# Nanobody replacements against a bacterial phosphodiester glycosidase domain-containing protein

Target sequence, possibly a single domain of the protein: MMQAGRATGLPDEAISQAHWIEGGDPGNVDLRSSSDRHLLIVDRDRRYLYELYNVFYDGSQWHAGSGAFFDLNANGRRPDGWTSADAAGLAILPGLVRYDEVFGSGEIGHAFRVTVRATNGYVYPASHRAGSTTGALPMGARLRLKAGRDLSGFTPAMQKIFRAMQRYGLIVADNGSDLYVSGTYDTRWNNDVLNPAFRALLASDFEVIKLGVRPPAAPTQLSIVGR

Starting nanobody (VHH): QVQLQQSGGGLVQAGGSLRLSCAASGRPVFFLNMGWFRQAPGKEREFVGGIKAFGGSTTYADSVRGRFTISRDDAKATVYLQMNSLKPEDTAVYYCATPPDFGGELRPEYFDIWGQGTQVTVSS

The predicted pose of the binder on its target:
Amino acid sequence: MMQAGRATGLPDEAISQAHWIEGGDPGNVDLRSSSDRHLLIVDRDRRYLYELYNVFYDGSQWHAGSGAFFDLNANGRRPDGWTSADAAGLAILPGLVRYDEVFGSGEIGHAFRVTVRATNGYVYPASHRAGSTTGALPMGARLRLKAGRDLSGFTPAMQKIFRAMQRYGLIVADNGSDLYVSGTYDTRWNNDVLNPAFRALLASDFEVIKLGVRPPAAPTQLSIVGR
Amino acid sequence: QVQLQQSGGGLVQAGGSLRLSCAASGRPVFFLNMGWFRQAPGKEREFVGGIKAFGGSTTYADSVRGRFTISRDDAKATVYLQMNSLKPEDTAVYYCATPPDFGGELRPEYFDIWGQGTQVTVSS
């Protein structure tokens, strides 16, 4: 969800109006124990992104379980050890599937945010871990839909999404449902098309790829090979 | 970027009260963790207390707990340090500061944007 920048805090509309907060329920409903309740706020003039996790308005003030600030002009990575609204410390908004990019012209030019059931540590570009399960992927790991996965049985819109998964992949951002990809809220999404298409992809259709950032003096760059 | 402008301070008798203000610009104060620090002559800067973004939970150094209160006014983009029952050992230059981000604990080593400082002098 996006909101044009306001200088004084969270938008008042999010208190009582549906669909400002992930999950659809308004800010004044306490669902913190059962939903992630992400709220994403863009200050368009400054190009600042504020992302909040687990939000609730108690009648007088807002609460959040965590959150992060991103200066979109700088595209900076968060310091080691820092979380965000996702456990990996990554921004959520850039990794979401948007309706306008799926049903517009052209191809999707970015990787998507994915959750997995278990994780083990973190690698760049992530800054934070949430698990230490032996054998699991780290936060920040990149997966790619295999180039050989035949897409011809899907609608053109789904093929566009899946081609982006073949070209740019998925980035592990949080613990959650296994291989779960997130999109922006839009009443025009057709879940009768989306859900069967996503279910047709199996974990075996994906491969782990080596993350290719090679700073000149970075002895801590990690590579993960395996499937 | 965030800029912090301090006001308040001055000379006060022991047992008295003062309120310091820290006005923030560049980002809404609701999205800032804010801390107060002080430095007496010849001593290292020490953490006095802080207020987290959102819910506004506060934390205080033992030396000021029960006497100092931190609050926030989102509409005025200002954080306050209310100092009561002042003692001569509270004499110091007081600084407000904010870390680069709001998604963590109030850890003193993270604060990197600082106000200009304000002198508080408590006479006996």

The target site combines strand residues, including I41, Y48, Y50, L52 and the stretch from G65 to F69, with loops that carry T8, L10, W62, R78, W82 and T83. The nanobody, or binder, meets it mainly through its three CDR loops. Numbering is sequential along each chain rather than by an antibody scheme.

All structures here are models, and every effect on binding is a computed estimate without experimental testing. Each design makes one replacement in the template, meaning the best binder so far.

## Design 1: F31→W

Q: What does F31→W do in the binder's CDR1?

A: Computed binding goes down. Phenylalanine nestles among target L10, I41, Y50 and L52. Tryptophan adds a hydrogen bond to the backbone of target T8 but loses I41, and binder D101 loses its hold on target F69. The larger ring probably disturbs the fit, and the template keeps F31.

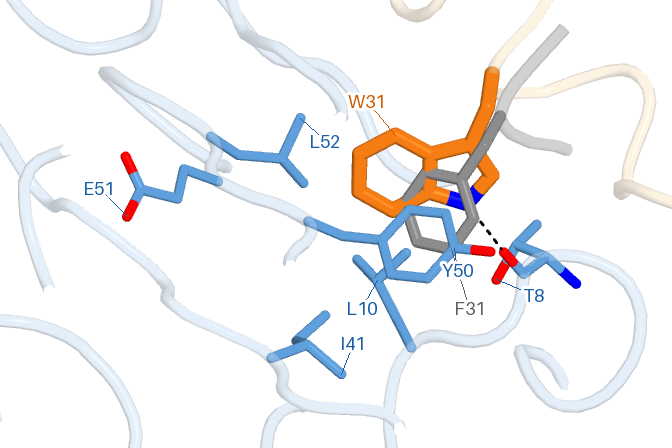
F31→W near target T8, L10, I41, Y50 and L52, with the old side chain gray, the new one orange and target residues blue. Only one of the repeated predictions is pictured each time, with dashes for its possible hydrogen bonds; the text goes by what most predictions agree on, which may be fewer bonds.

## Design 2: F54→V

Q: How does F54→V in CDR2 compare with the start?

A: It is predicted to strengthen binding. Phenylalanine touches target L52 and A64, whereas valine touches L52, W62 and H63. A compact, branched side chain may settle more easily against this loop while remaining hydrophobic. V54 enters the template.

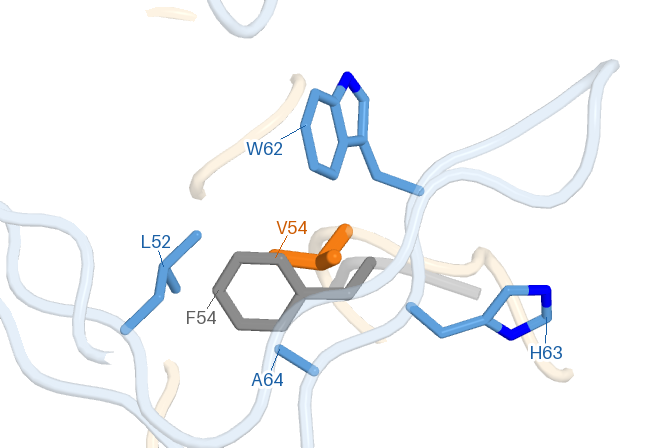
F54→V beside target L52, W62, H63 and A64.

## Design 3: D101→G

Q: What follows from D101→G in CDR3?

A: Computed binding falls sharply. Aspartate forms a salt bridge with target R78, hydrogen-bonds to the backbone of F69, and lies against A68, F69 and W82. With glycine, the binder cannot be placed reliably. Losing the polar side chain and loosening the loop are plausible causes. The template is unchanged.

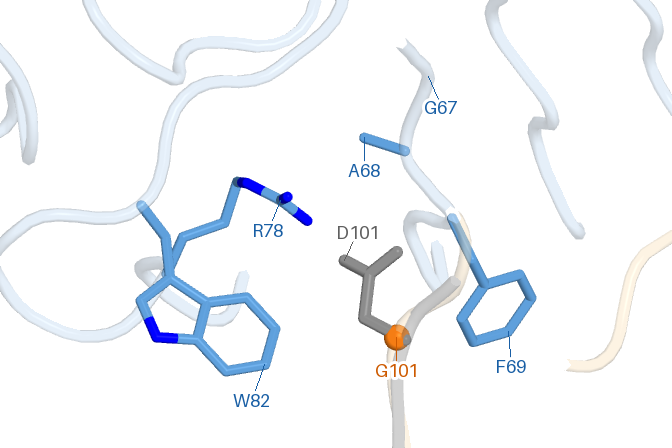
D101→G, with the variant laid onto the earlier pose, near target A68, F69, R78 and W82.

## Design 4: F102→L

Q: How does this template respond to F102→L in CDR3?

A: Computed binding stays about level. Both side chains cover target G67, A68 and F69, and leucine exchanges L52 for Y50. An aliphatic group seems able to stand in for the ring in this setting, but with no clear gain, F102 stays.

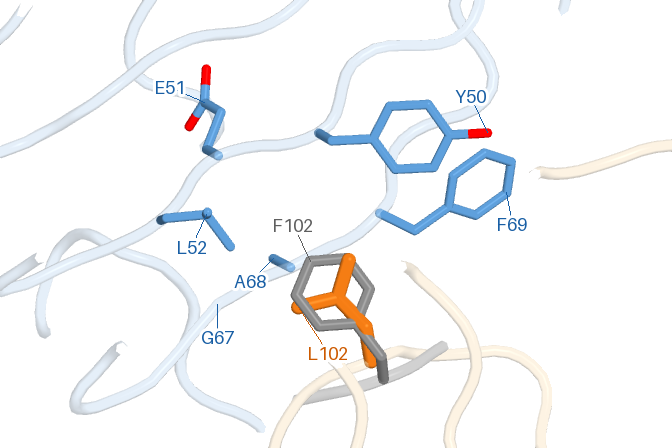
F102→L among target Y50, L52, G67, A68 and F69.

## Design 5: D101→S

Q: What is the effect of D101→S?

A: The replacement is computed to be favorable. Serine keeps the hydrogen bond to the backbone of target F69 and trades the salt bridge with R78 for a hydrogen bond. The backbone of binder F102 now bonds to R78 too. Taken with the glycine result, this suggests that hydrogen bonding matters more here than negative charge. S101 joins V54 in the template.

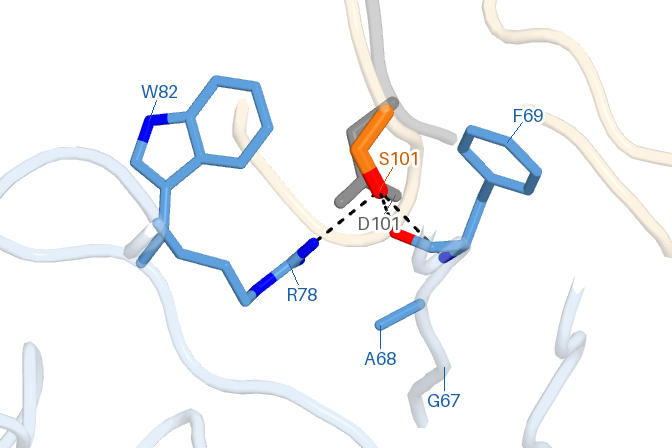
D101→S beside target F69, R78 and W82.

## Design 6: G55→M

Q: What does G55→M change in CDR2?

A: Predicted binding is essentially unchanged. Either residue makes a backbone hydrogen bond to target Q61. Methionine also reaches target H63, but binder V54 gives up that contact and binder G26 loses a bond to target R46, so gains and losses may cancel. The template retains glycine.

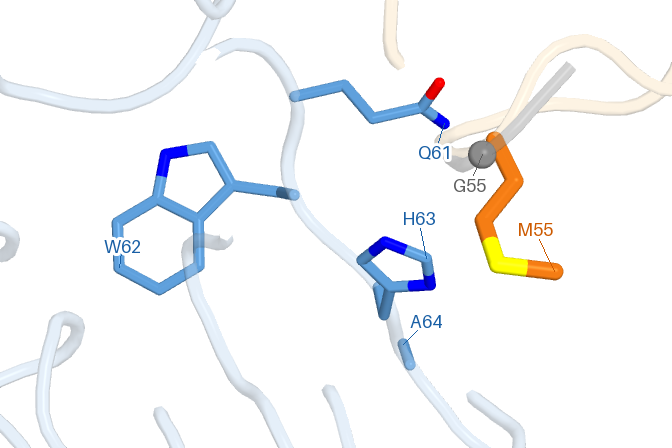
G55→M alongside target Q61, W62 and H63.

## Design 7: F31→W

Q: With V54 and S101 in the binder, how does F31→W fare?

A: It is expected to hurt considerably. Here phenylalanine contacts target L10, Y50 and L52, while tryptophan swaps L52 for I41. That small exchange does not explain so large a drop, though the bulkier ring may again fit poorly. F31 remains.

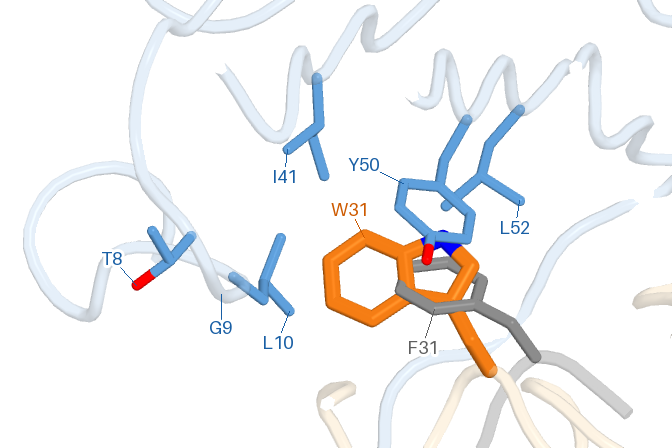
F31→W amid target L10, I41, Y50 and L52.

## Design 8: F31→V

Q: What happens with the smaller side chain of F31→V?

A: The design is far inferior by the score, and its position on the target is uncertain. Valine is hydrophobic but probably too short to span target L10, Y50 and L52 as phenylalanine does. It is not carried forward.

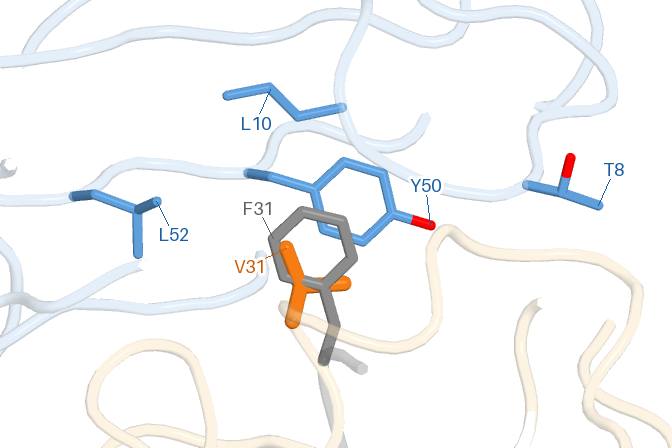
F31→V near target L10, Y50 and L52.

## Design 9: R27→L

Q: How does R27→L in CDR1 affect the complex?

A: It is predicted to weaken binding greatly. Arginine lies against target Y48, Y50 and F69, aromatic rings that suit its long chain and flat, charged tip. With leucine, the binder docks differently and residue 27 meets target S66 instead. Arginine may therefore help set the orientation, and the template keeps it.

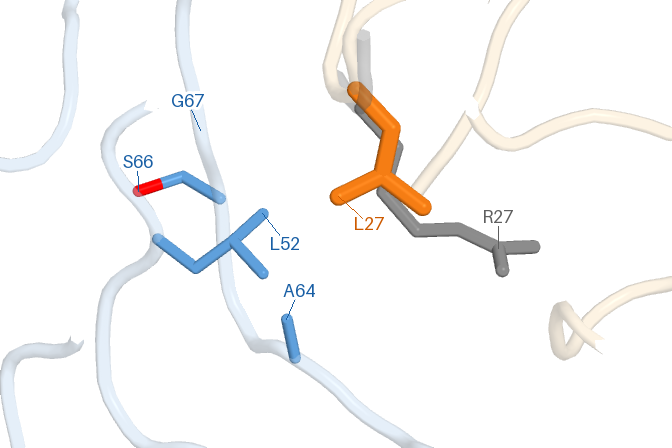
R27→L, with the old binder laid onto the new pose, near target L52, A64, S66 and G67.

## Design 10: G103→D

Q: What comes of adding a side chain to CDR3 with G103→D?

A: Computed binding goes up. Glycine only grazes target G67, R78 and T83, whereas aspartate rests against T83 and hydrogen-bonds to its backbone. Nearby, the backbone of binder G104 bonds to target S66, and binder R107 gains a bond to the G81 backbone and a contact with W82. The aspartate appears to anchor this stretch of the loop. The template now carries V54, S101 and D103.

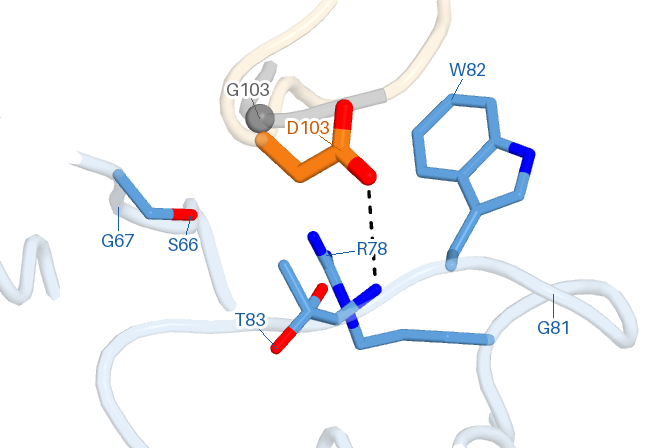
G103→D near target S66, G81, W82 and T83.

## Design 11: R107→S

Q: What does shortening a CDR3 side chain through R107→S do?

A: The replacement is computed to be highly unfavorable. Arginine reaches the backbone of target G81 and leans on W82, while serine makes no lasting contact. Binder D103 also lets go of target T83, suggesting that the two binder residues support each other's placement. R107 is retained.

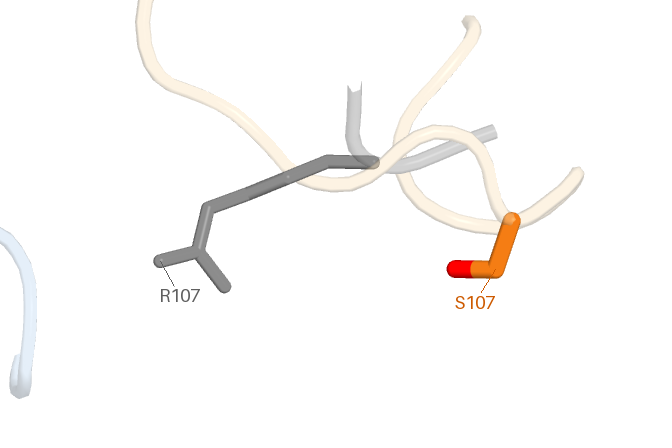
R107→S, with the old binder laid onto the new pose and no target residue close enough to be drawn.

## Design 12: F31→P

Q: How does the template take F31→P?

A: Computed binding drops steeply. Phenylalanine touches target L10, I41, Y50 and L52, but the proline variant yields no dependable binding geometry. Proline has little reach and constrains the backbone, either of which could unsettle CDR1. The template stays as it is.

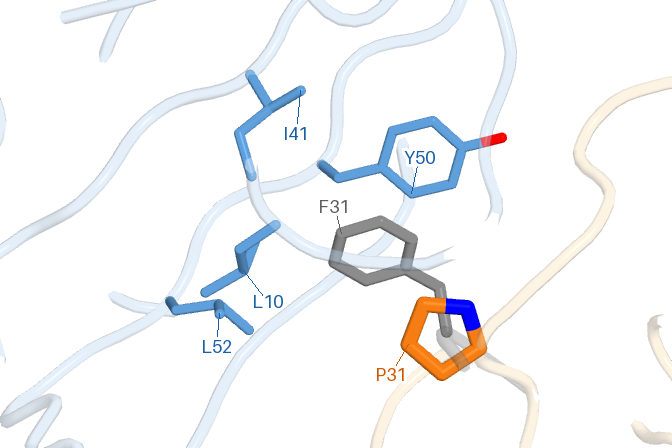
F31→P, with the variant laid onto the earlier pose, among target L10, I41, Y50 and L52.

## Design 13: R107→G

Q: What results from R107→G?

A: It is expected to hurt binding badly. The links from this position to target G81 and W82 disappear. Binder P100 and S101 pick up W82, but R27 loses target Y50, F31 loses L52, and F102 loses its bond to R78. As with serine, the missing reach seems to affect the wider interface. Arginine stays.

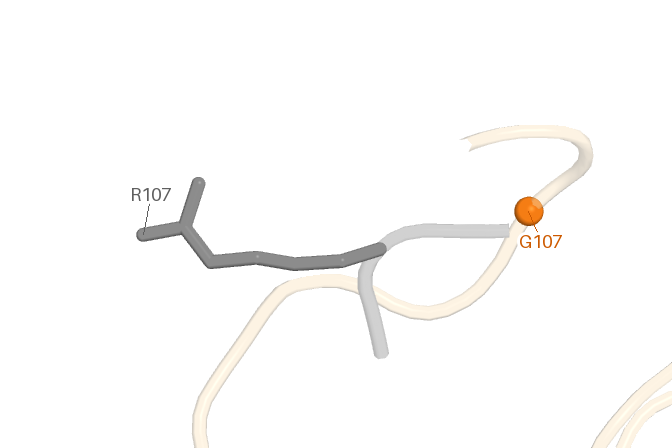
R107→G, with the old binder laid onto the new pose and no target residue near enough to show.

## Design 14: V54→F

Q: What does restoring the original CDR2 residue with V54→F do?

A: The design is inferior by the score. Valine now touches target L52, W62, H63 and A64, of which phenylalanine keeps only L52 and A64. Binder F31 also loses target L52. This agrees with design 2 in suggesting that the smaller residue fits better, and V54 remains.

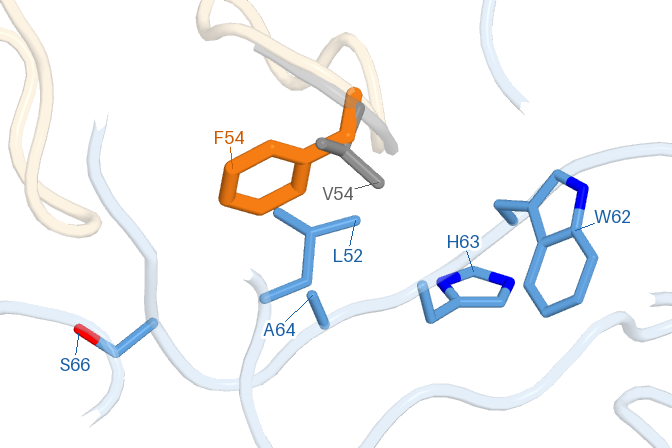
V54→F against target L52, W62, H63 and A64.

## Design 15: F102→L

Q: How does F102→L fare with S101 and D103 on either side?

A: It is predicted to weaken binding substantially. Leucine keeps target G67 and A68 but loses L52, F69 and the backbone bond to R78. Binder S101 also loses its bond to target F69. The same replacement is neutral in design 4, so the remodeled loop appears to depend more on the ring. The template keeps F102.

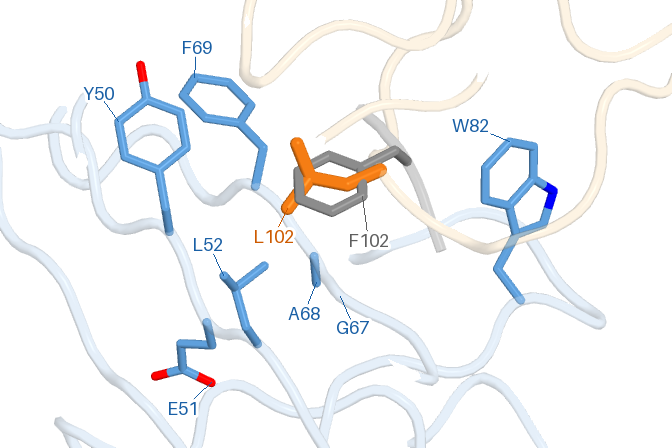
F102→L near target L52, G67, A68 and F69.

## Design 16: D103→T

Q: What is the effect of D103→T in CDR3?

A: Computed binding goes down markedly. Threonine touches target W82 instead of bonding to T83, and the links from binder G104 to target S66 and from binder R107 to G81 and W82 vanish. Both glycine and threonine lack this network, which suggests that it relies on aspartate's shape or charge. D103 stays.

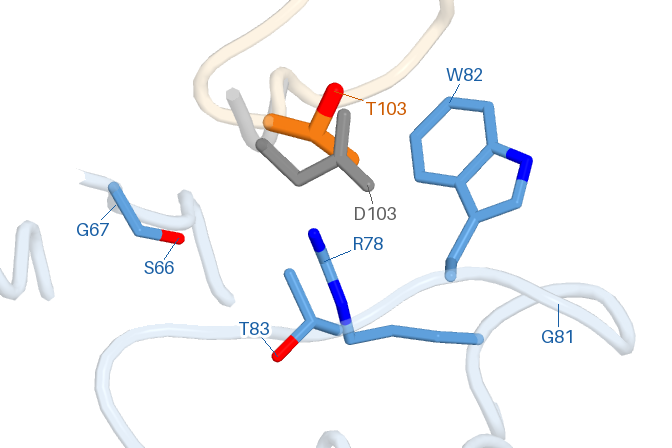
D103→T beside target S66, G81, W82 and T83.

## The final template

The best binder overall is design 10, which combines F54→V, D101→S and G103→D. It is far superior to the start by the score, and its interface is predicted with confidence.

Final sequence: QVQLQQSGGGLVQAGGSLRLSCAASGRPVFFLNMGWFRQAPGKEREFVGGIKAVGGSTTYADSVRGRFTISRDDAKATVYLQMNSLKPEDTAVYYCATPPSFDGELRPEYFDIWGQGTQVTVSS

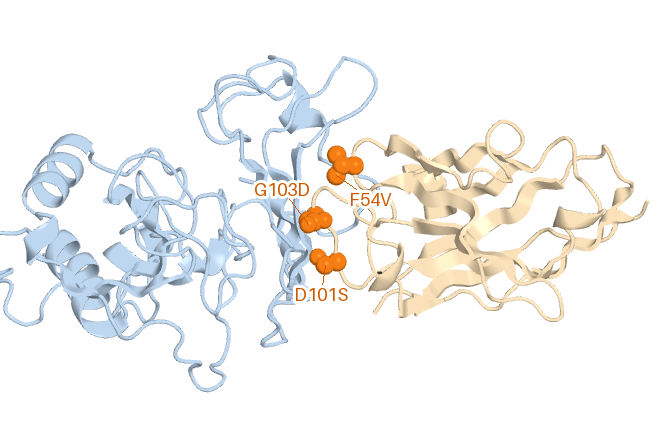
The final complex, with the target pale blue, the binder pale orange and the side chains that differ from the start as orange spheres.

## What this target wants from a binder

In CDR1, the predictions favor arginine at 27 against target Y48, Y50 and F69, and phenylalanine at 31 among L10, I41, Y50 and L52. In CDR2, they prefer compact valine at 54 beside target L52 and W62 to A64, while methionine at 55 offers no advantage.

In CDR3, they favor a small hydrogen-bonding serine at 101 for target F69 and R78, and phenylalanine at 102 across L52 and G67 to F69. Aspartate at 103 and a long arginine at 107 complete the modeled hold on target G81, W82 and T83.

The predictions argue against leucine at 27, tryptophan, valine or proline at 31, phenylalanine at 54, glycine at 101, threonine at 103, and serine or glycine at 107. Leucine at 102 is tolerated in an earlier template but strongly disfavored once S101 and D103 flank it.